Mutating a nanobody against the RelE toxin

The target was the RelE toxin of the RelEB toxin-antitoxin system from Neorhizobium alkalisoli.

Target sequence: MQTVIQTSVFLAQSKRCGLSDDEIQEIVAVIAADPEGGALMAGTGGARKLRHAREGQGKSGGYRTIHYFGGGDIPVFALAIYGKNEKGNLSKS

Starting nanobody, numbered sequentially along the chain: QVQLQESGGGLVQAGGSLRLSCAASGSITIDNLMGWYRQAPGKEREFVAGIYGRTNTFYADSVKGRFTISRDNDTVYLQMNSLKPEDTAVYYCAALVVSEDDPADVRAYWGQGTQVTVSS

Predicted complex (target, then binder):
Amino acid sequence: MQTVIQTSVFLAQSKRCGLSDDEIQEIVAVIAADPEGGALMAGTGGARKLRHAREGQGKSGGYRTIHYFGGGDIPVFALAIYGKNEKGNLSKS
Amino acid sequence: QVQLQESGGGLVQAGGSLRLSCAASGSITIDNLMGWYRQAPGKEREFVAGIYGRTNTFYADSVKGRFTISRDNDTVYLQMNSLKPEDTAVYYCAALVVSEDDPADVRAYWGQGTQVTVSS
Repeated sequence: MQTVIQTSVFLAQSKRCGLSDDEIQEIVAVIAADPEGGALMAGTGGARKLRHAREGQGKSGGYRTIHYFGGGDIPVFALAIYGKNEKGNLSKS
Repeated sequence: QVQLQESGGGLVQAGGSLRLSCAASGSITIDNLMGWYRQAPGKEREFVAGIYGRTNTFYADSVKGRFTISRDNDTVYLQMNSLKPEDTAVYYCAALVVSEDDPADVRAYWGQGTQVTVSS
């Protein structure tokens, strides 16, 4: 399991998506457990796009993350997170 | 539009030092992940060092303790000490940029490269 550093952009996007701290921690834990998971984005040197289920929903109704994985001895960076309908305001809190 | 320009490469004897610079133009900020890669002839491009923010630095095992990455806003530096012949390569600066308007739009930008040659 690798250390995951959350970028300021990732944190801002998490807030925009209305994610709770617990939901963010679960997403980060999934990335940390399998940094080579998801689809490699060609030409990026290690950025990967991964789907995440939201509580009570399948993967198609959840979130996508982009993270950087450059090797086993390097921290993983959570770069972006967005929902399927990112332009809609899904936060009701 | 991001453009990256490396400088500071050259010829140096083993045990010597060089300092590489990467000047970034456009919308690069302290919040962009930046780093250095290198490629020797006939080999794959390999990671050297990276930085996020001012203090989150990380290095390939082969350069730990010898190389130091640092950052001054839109310029990233690589201080290379105790150079060895196996450090000979073209060194590339790279940046990952995430669009605030389209978070699915993550792009990598690469410089043209600067040659480092370490003679025995």

All structures and binding effects described here were computed, and none were measured.

Round 1 made the mutation E100D in the nanobody's CDR3, and predicted affinity was essentially unchanged. Glu100 had only grazed the target's Arg16, and the shorter aspartate made no lasting contact. There was apparently little to lose, and the starting sequence remained the working design.

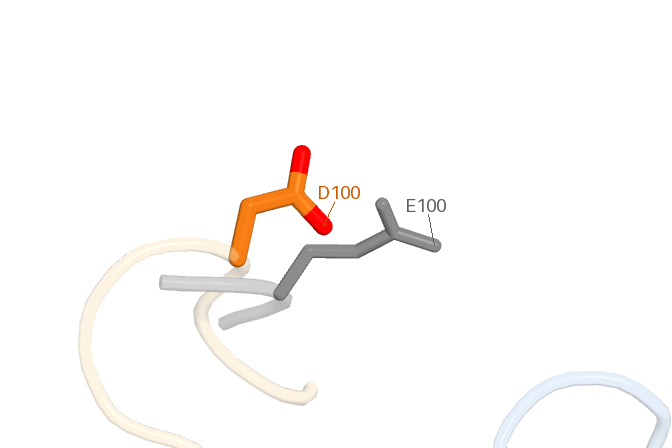
E100D, with the old side chain in gray and the new one in orange; target residues, blue in the close-ups, are too distant to appear here. Throughout, dashed lines are the polar contacts of just the one model drawn; only those that persist from model to model count as bonds in the text.

Round 2 tested D102S, also in CDR3, which performed about as well in silico as the working design. Neither aspartate nor serine engaged the target consistently, so the negative charge here seemed dispensable. The mutation was not kept.

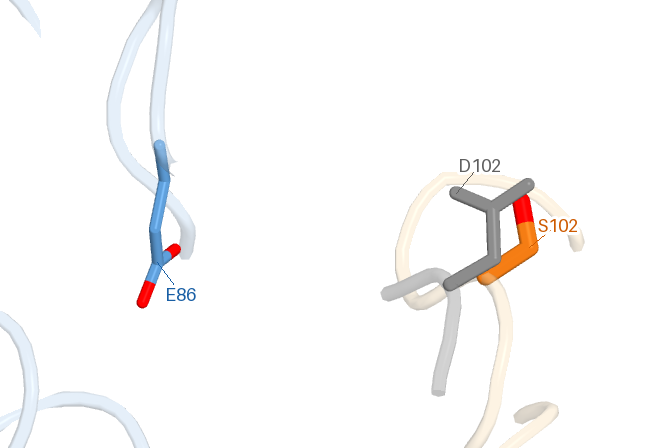
D102S, shown with the target's Glu86.

In round 3, L33I in CDR1 gave higher predicted affinity and entered the working design. Leu33 had rested against Tyr68 and Phe77 on the target's strands, whereas isoleucine touched only Phe77. Elsewhere, the binder's Phe47 gained contact with target Asp73, and its Leu96 exchanged target Thr44 for Leu79. Binder Asn56 and Val98 lost contact with target Ile5 and Val9, respectively. Moving the side chain's branch closer to the backbone may have let the surfaces settle differently, but these mixed changes did not clearly explain the gain.

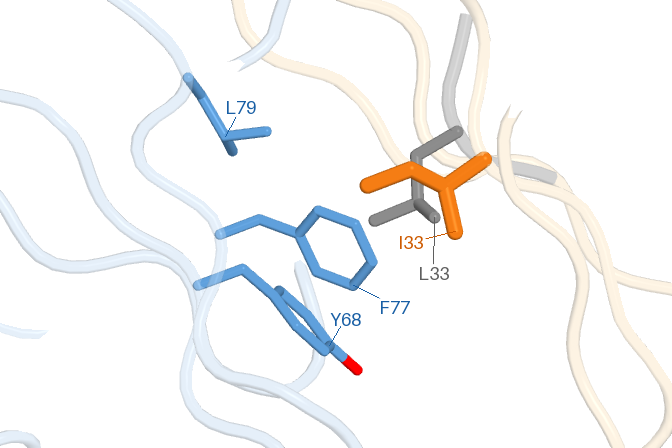
L33I, shown with the target's Tyr68, Phe77 and Leu79.

Round 4 introduced Y52I in CDR2. The variant underperformed badly in silico and was discarded. Tyr52 had lain against the target's Ile5, Thr7 and Phe77 and formed a hydrogen bond to the backbone of its Ser8. With isoleucine, the complex could not be modelled reliably. A compact aliphatic side chain probably could not cover the surface spanned by the ring.

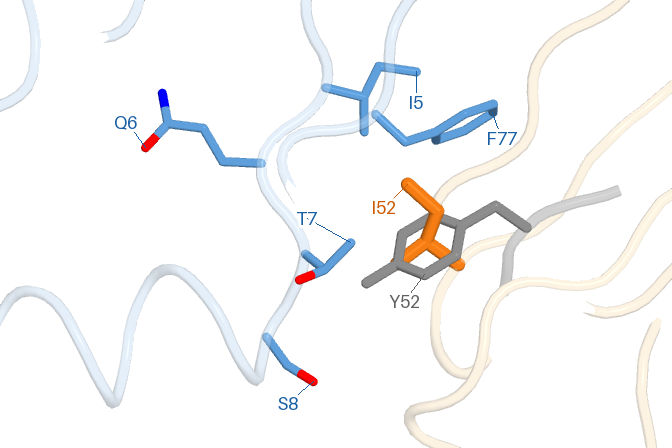
Y52I, shown with the target's Ile5, Gln6, Thr7, Ser8 and Phe77.

With V98T in CDR3, round 5 produced higher predicted affinity, and the mutation was carried forward. Threonine resembles valine in shape but has a hydroxyl in place of one methyl, and both contacted the target's Leu79. The gains appeared at the binder's Asp31, which now sat against Ser8 and Val9 in a target helix and hydrogen-bonded to the Val9 backbone. The benefit may therefore have been indirect, through better seating of CDR1.

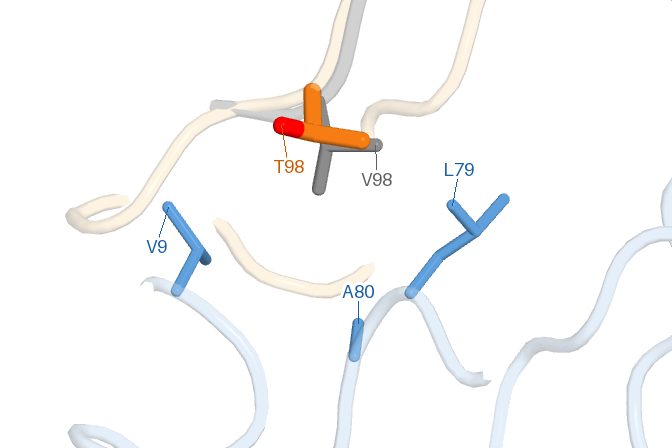
V98T, shown with the target's Val9, Leu79 and Ala80.

Round 6 tried L96W in CDR3, and predicted affinity was far lower. Leu96 had nestled against the target's Tyr68 and Leu79, while the tryptophan variant yielded no dependable binding geometry. The large indole ring was probably too bulky for that space, and leucine stayed.

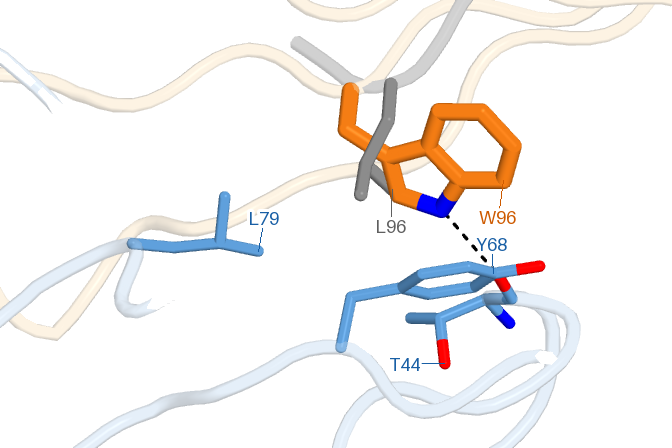
L96W, shown with the target's Thr44, Tyr68 and Leu79.

Round 7 combined M34Y in CDR1 with A104P in CDR3. The pair outperformed the working design in silico, and both were adopted. Position 34 had no regular contact with the target as either residue. Ala104 had touched the target's Tyr82 and Lys87, whereas proline lay against Tyr82 and Ala80. The binder's Val106 also gained target Ala47 and Leu79, although its Leu96 lost Leu79 and its Pro103 lost target Gln13. Proline may have stiffened the loop in a useful shape, and Tyr34 may have acted within the nanobody, but their contributions could not be separated.

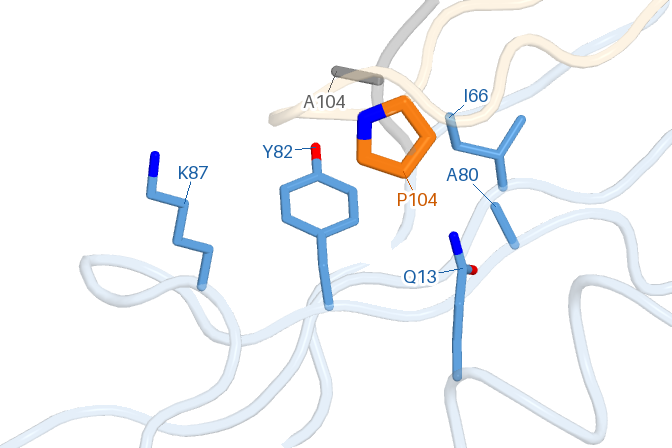
A104P, shown with the target's Gln13, Ile66, Ala80, Tyr82 and Lys87.

The mutation in round 8 was L96P, which fell far below the working design in predicted affinity and was dropped. Leucine had still been touching the target's Tyr68, but with proline the binder could not be placed with confidence. Proline has less reach and lacks a backbone NH, so it may have both removed that contact and distorted the base of CDR3.

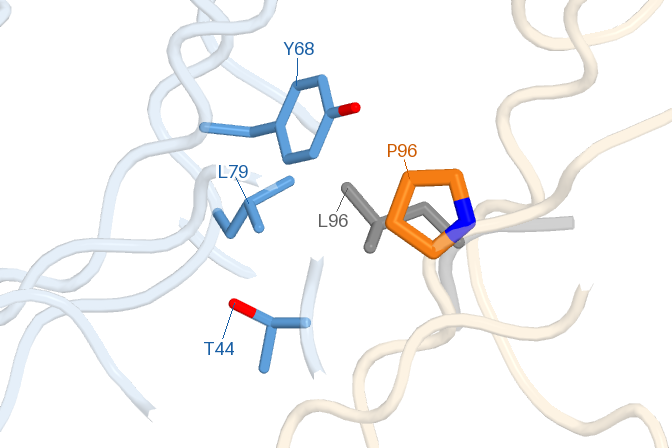
L96P, shown with the target's Thr44, Tyr68 and Leu79.

Round 9 made P104Y, and the variant strongly underperformed in silico. Tyrosine kept the contact with the target's Tyr82 but traded Ala80 for Lys87. The binder's Val106 shifted from target Ala47 to Thr44, and its Asn56 regained target Ile5. Since alanine and proline had both been accommodated, the site seemed to prefer a small residue that let the loop lie close. Pro104 was retained.

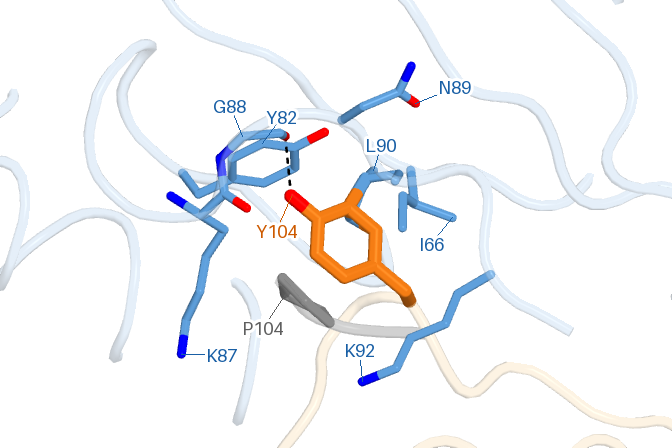
P104Y, shown with target residues including Ile66, Tyr82 and Lys87.

Round 10 paired D31I in CDR1 with T98P in CDR3. Predicted affinity was much lower, and neither was kept. Asp31 had contacted the target's Thr7, Ser8 and Val9, with hydrogen bonds to Ser8 and to the backbone of both Ser8 and Val9, while Thr98 had touched target Leu79. No trustworthy model of the new complex emerged. An isoleucine side chain cannot form hydrogen bonds and proline restricts the backbone, so either mutation could have been responsible.

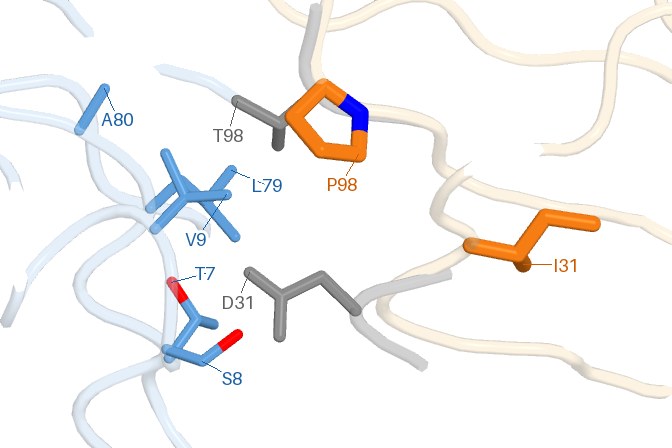
D31I and T98P, with the variant laid onto the earlier design's pose beside the target's Thr7, Ser8, Val9, Leu79 and Ala80.

In round 11, D102Y left predicted affinity about level. Where aspartate had made no consistent contact, tyrosine reached the target's Tyr82, Glu86 and Lys87 and formed hydrogen bonds to the backbone of its Gly83 and Lys84. Why this brought no benefit was unclear, but it showed that a richer set of contacts need not mean a better design. Asp102 stayed.

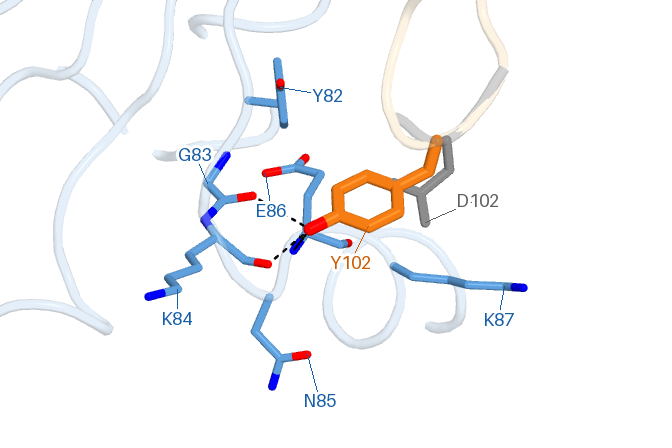
D102Y, shown with target residues Tyr82 through Lys87.

Round 12 tested L96D, which underperformed by a wide margin in silico and was set aside. In place of leucine's packing against the target's Tyr68, aspartate only brushed Tyr68 and Thr44, and the binder's Ala108 lost its contact with Thr44. A charge was probably costly on this largely nonpolar surface. Together with the tryptophan and proline results, this suggested a need for leucine's size as well as its hydrophobicity.

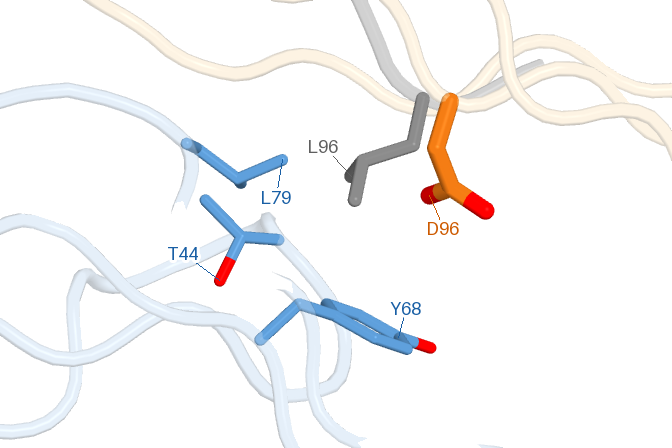
L96D, shown with the target's Thr44, Tyr68 and Leu79.

Y52L followed in round 13 and gave much lower predicted affinity. Leucine preserved the contacts with the target's Thr7 and Phe77 but did not reach Ile5. Tyr52, which was retained, no longer showed its hydrogen bond to target Ser8 in the working design, so its advantage more likely lay in the breadth of its ring.

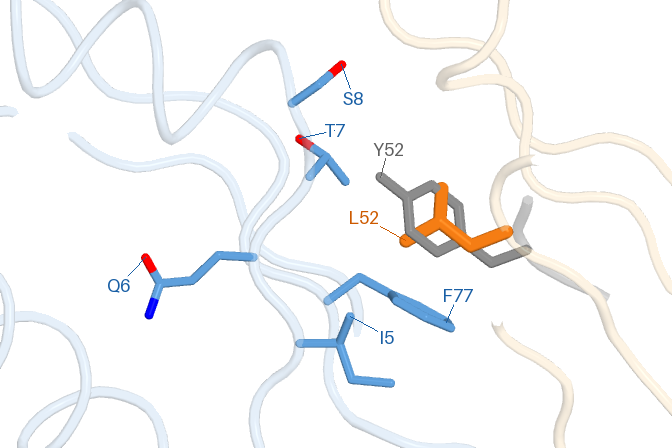
Y52L, shown with the target's Ile5, Gln6, Thr7, Ser8 and Phe77.

Round 14 brought together Y52T in CDR2 and A108H in CDR3, and the variant markedly underperformed in silico. Threonine lost the target's Ile5 and Thr7 and scarcely reached Phe77. Histidine replaced alanine's packing against target Thr44 with hydrogen bonds to that residue's backbone and to target Tyr68. The binder's Pro104 gained target Ile66, while its Val106 moved from Ile66 to Thr44. Given the earlier results at position 52, losing the tyrosine was the likely cause, though the histidine's own effect remained unknown. Both were rejected.

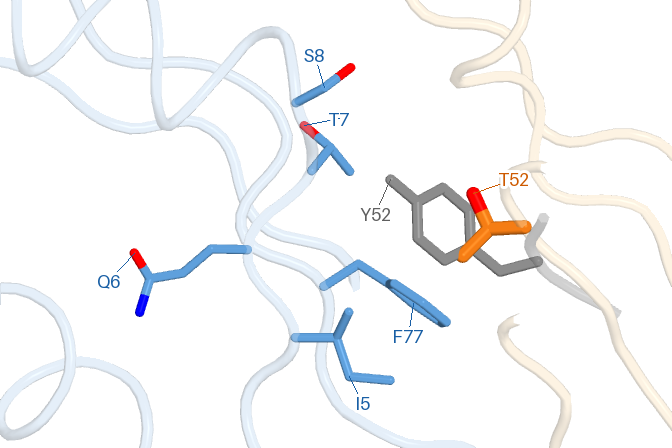
Y52T, shown with the target's Ile5, Gln6, Thr7, Ser8 and Phe77.

For T98R, in round 15, predicted affinity was far lower. Arginine gave up threonine's packing against the target's Leu79, instead hydrogen-bonding to its backbone and touching target Val9. The binder's Asp31 also lost its packing against target Ser8. A long, charged side chain may have crowded a site that suited the compact valine and threonine, and Thr98 remained.

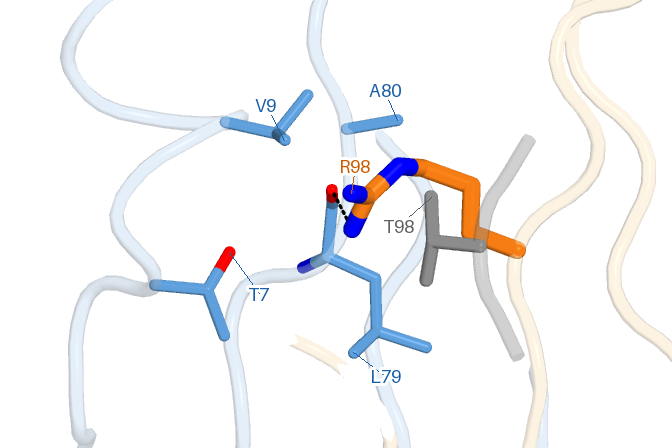
T98R, shown with the target's Thr7, Val9, Leu79 and Ala80.

Round 16 made F58L in CDR2, which substantially underperformed in silico and was not adopted. Leucine touched the same target residues as phenylalanine: Ile74, Pro75 and Phe77. In the framework, the binder's Tyr37 gained a hydrogen bond to target Tyr68, while its Phe47 lost target Asp73. These changes hardly accounted for so large a drop, but a flat aromatic ring may have fitted the proline and phenylalanine more closely.

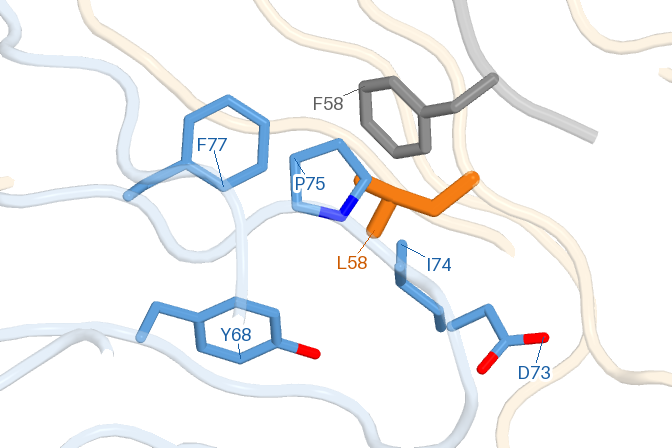
F58L, shown with the target's Tyr68, Asp73, Ile74, Pro75 and Phe77.

Round 17 combined the reversion I33L with F58M, and predicted affinity was much lower than that of the working design, which stood. Position 33 contacted the target's Phe77 as either residue. Methionine kept target Pro75 and Phe77 but lost Ile74, and the binder's Phe47 again lost Asp73. Both undoing an earlier gain and removing the aromatic ring could have contributed.

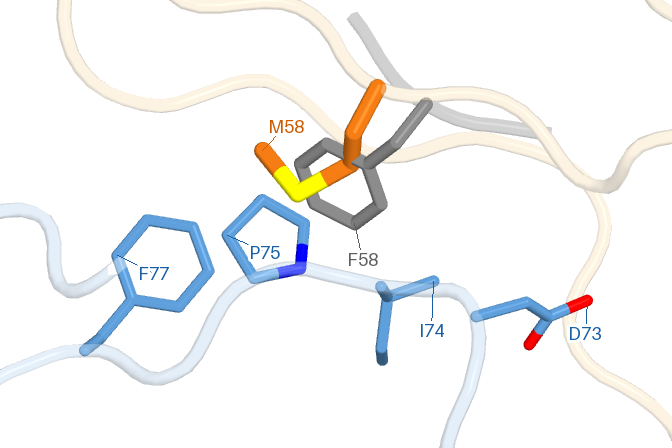
F58M, shown with the target's Asp73, Ile74, Pro75 and Phe77.

The best design was thus the one from round 7, carrying L33I, M34Y, V98T and A104P. Its interface was modelled with confidence, and it far outperformed the starting nanobody in silico.

Final sequence: QVQLQESGGGLVQAGGSLRLSCAASGSITIDNIYGWYRQAPGKEREFVAGIYGRTNTFYADSVKGRFTISRDNDTVYLQMNSLKPEDTAVYYCAALVTSEDDPPDVRAYWGQGTQVTVSS

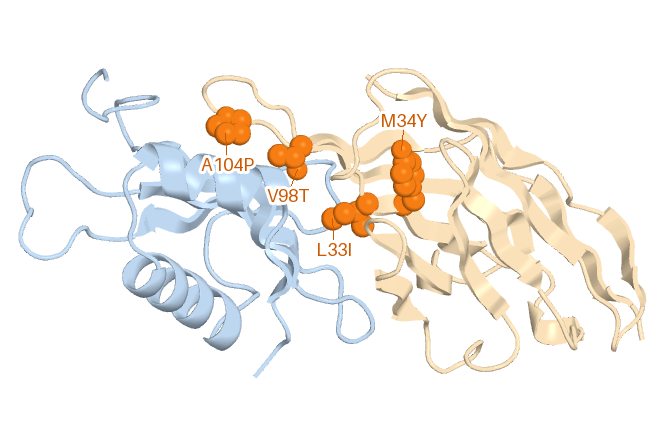
The final complex, with the target in pale blue, the binder in pale orange and the side chains that differ from the start as orange spheres.

Against this target, the predictions favor a binder that covers the largely hydrophobic strand surface with closely fitted side chains. They favor aromatic rings at binder positions 52 and 58, on the target's Ile5, Thr7, Ile74, Pro75 and Phe77, with Ile33 also meeting Phe77 and Leu96 meeting Tyr68. Compact residues suit the rest of CDR3's contacts: Thr98 on target Leu79, and Pro104, adopted alongside Tyr34, on target Ala80 and Tyr82. The binder's Asp31 supplies hydrogen bonds to the target helix, and its Val106 lies against target Met41, Ala47, Ile66 and Leu79, though neither was tested alone.

The predictions disfavor smaller, nonaromatic residues at binder positions 52 and 58, bulk, charge or proline at 96, and large side chains at 98 and 104. Positions 100 and 102 tolerated the mutations tried but offered no gain. Throughout, preserving the fit of the central side chains appeared to matter more than adding hydrogen bonds.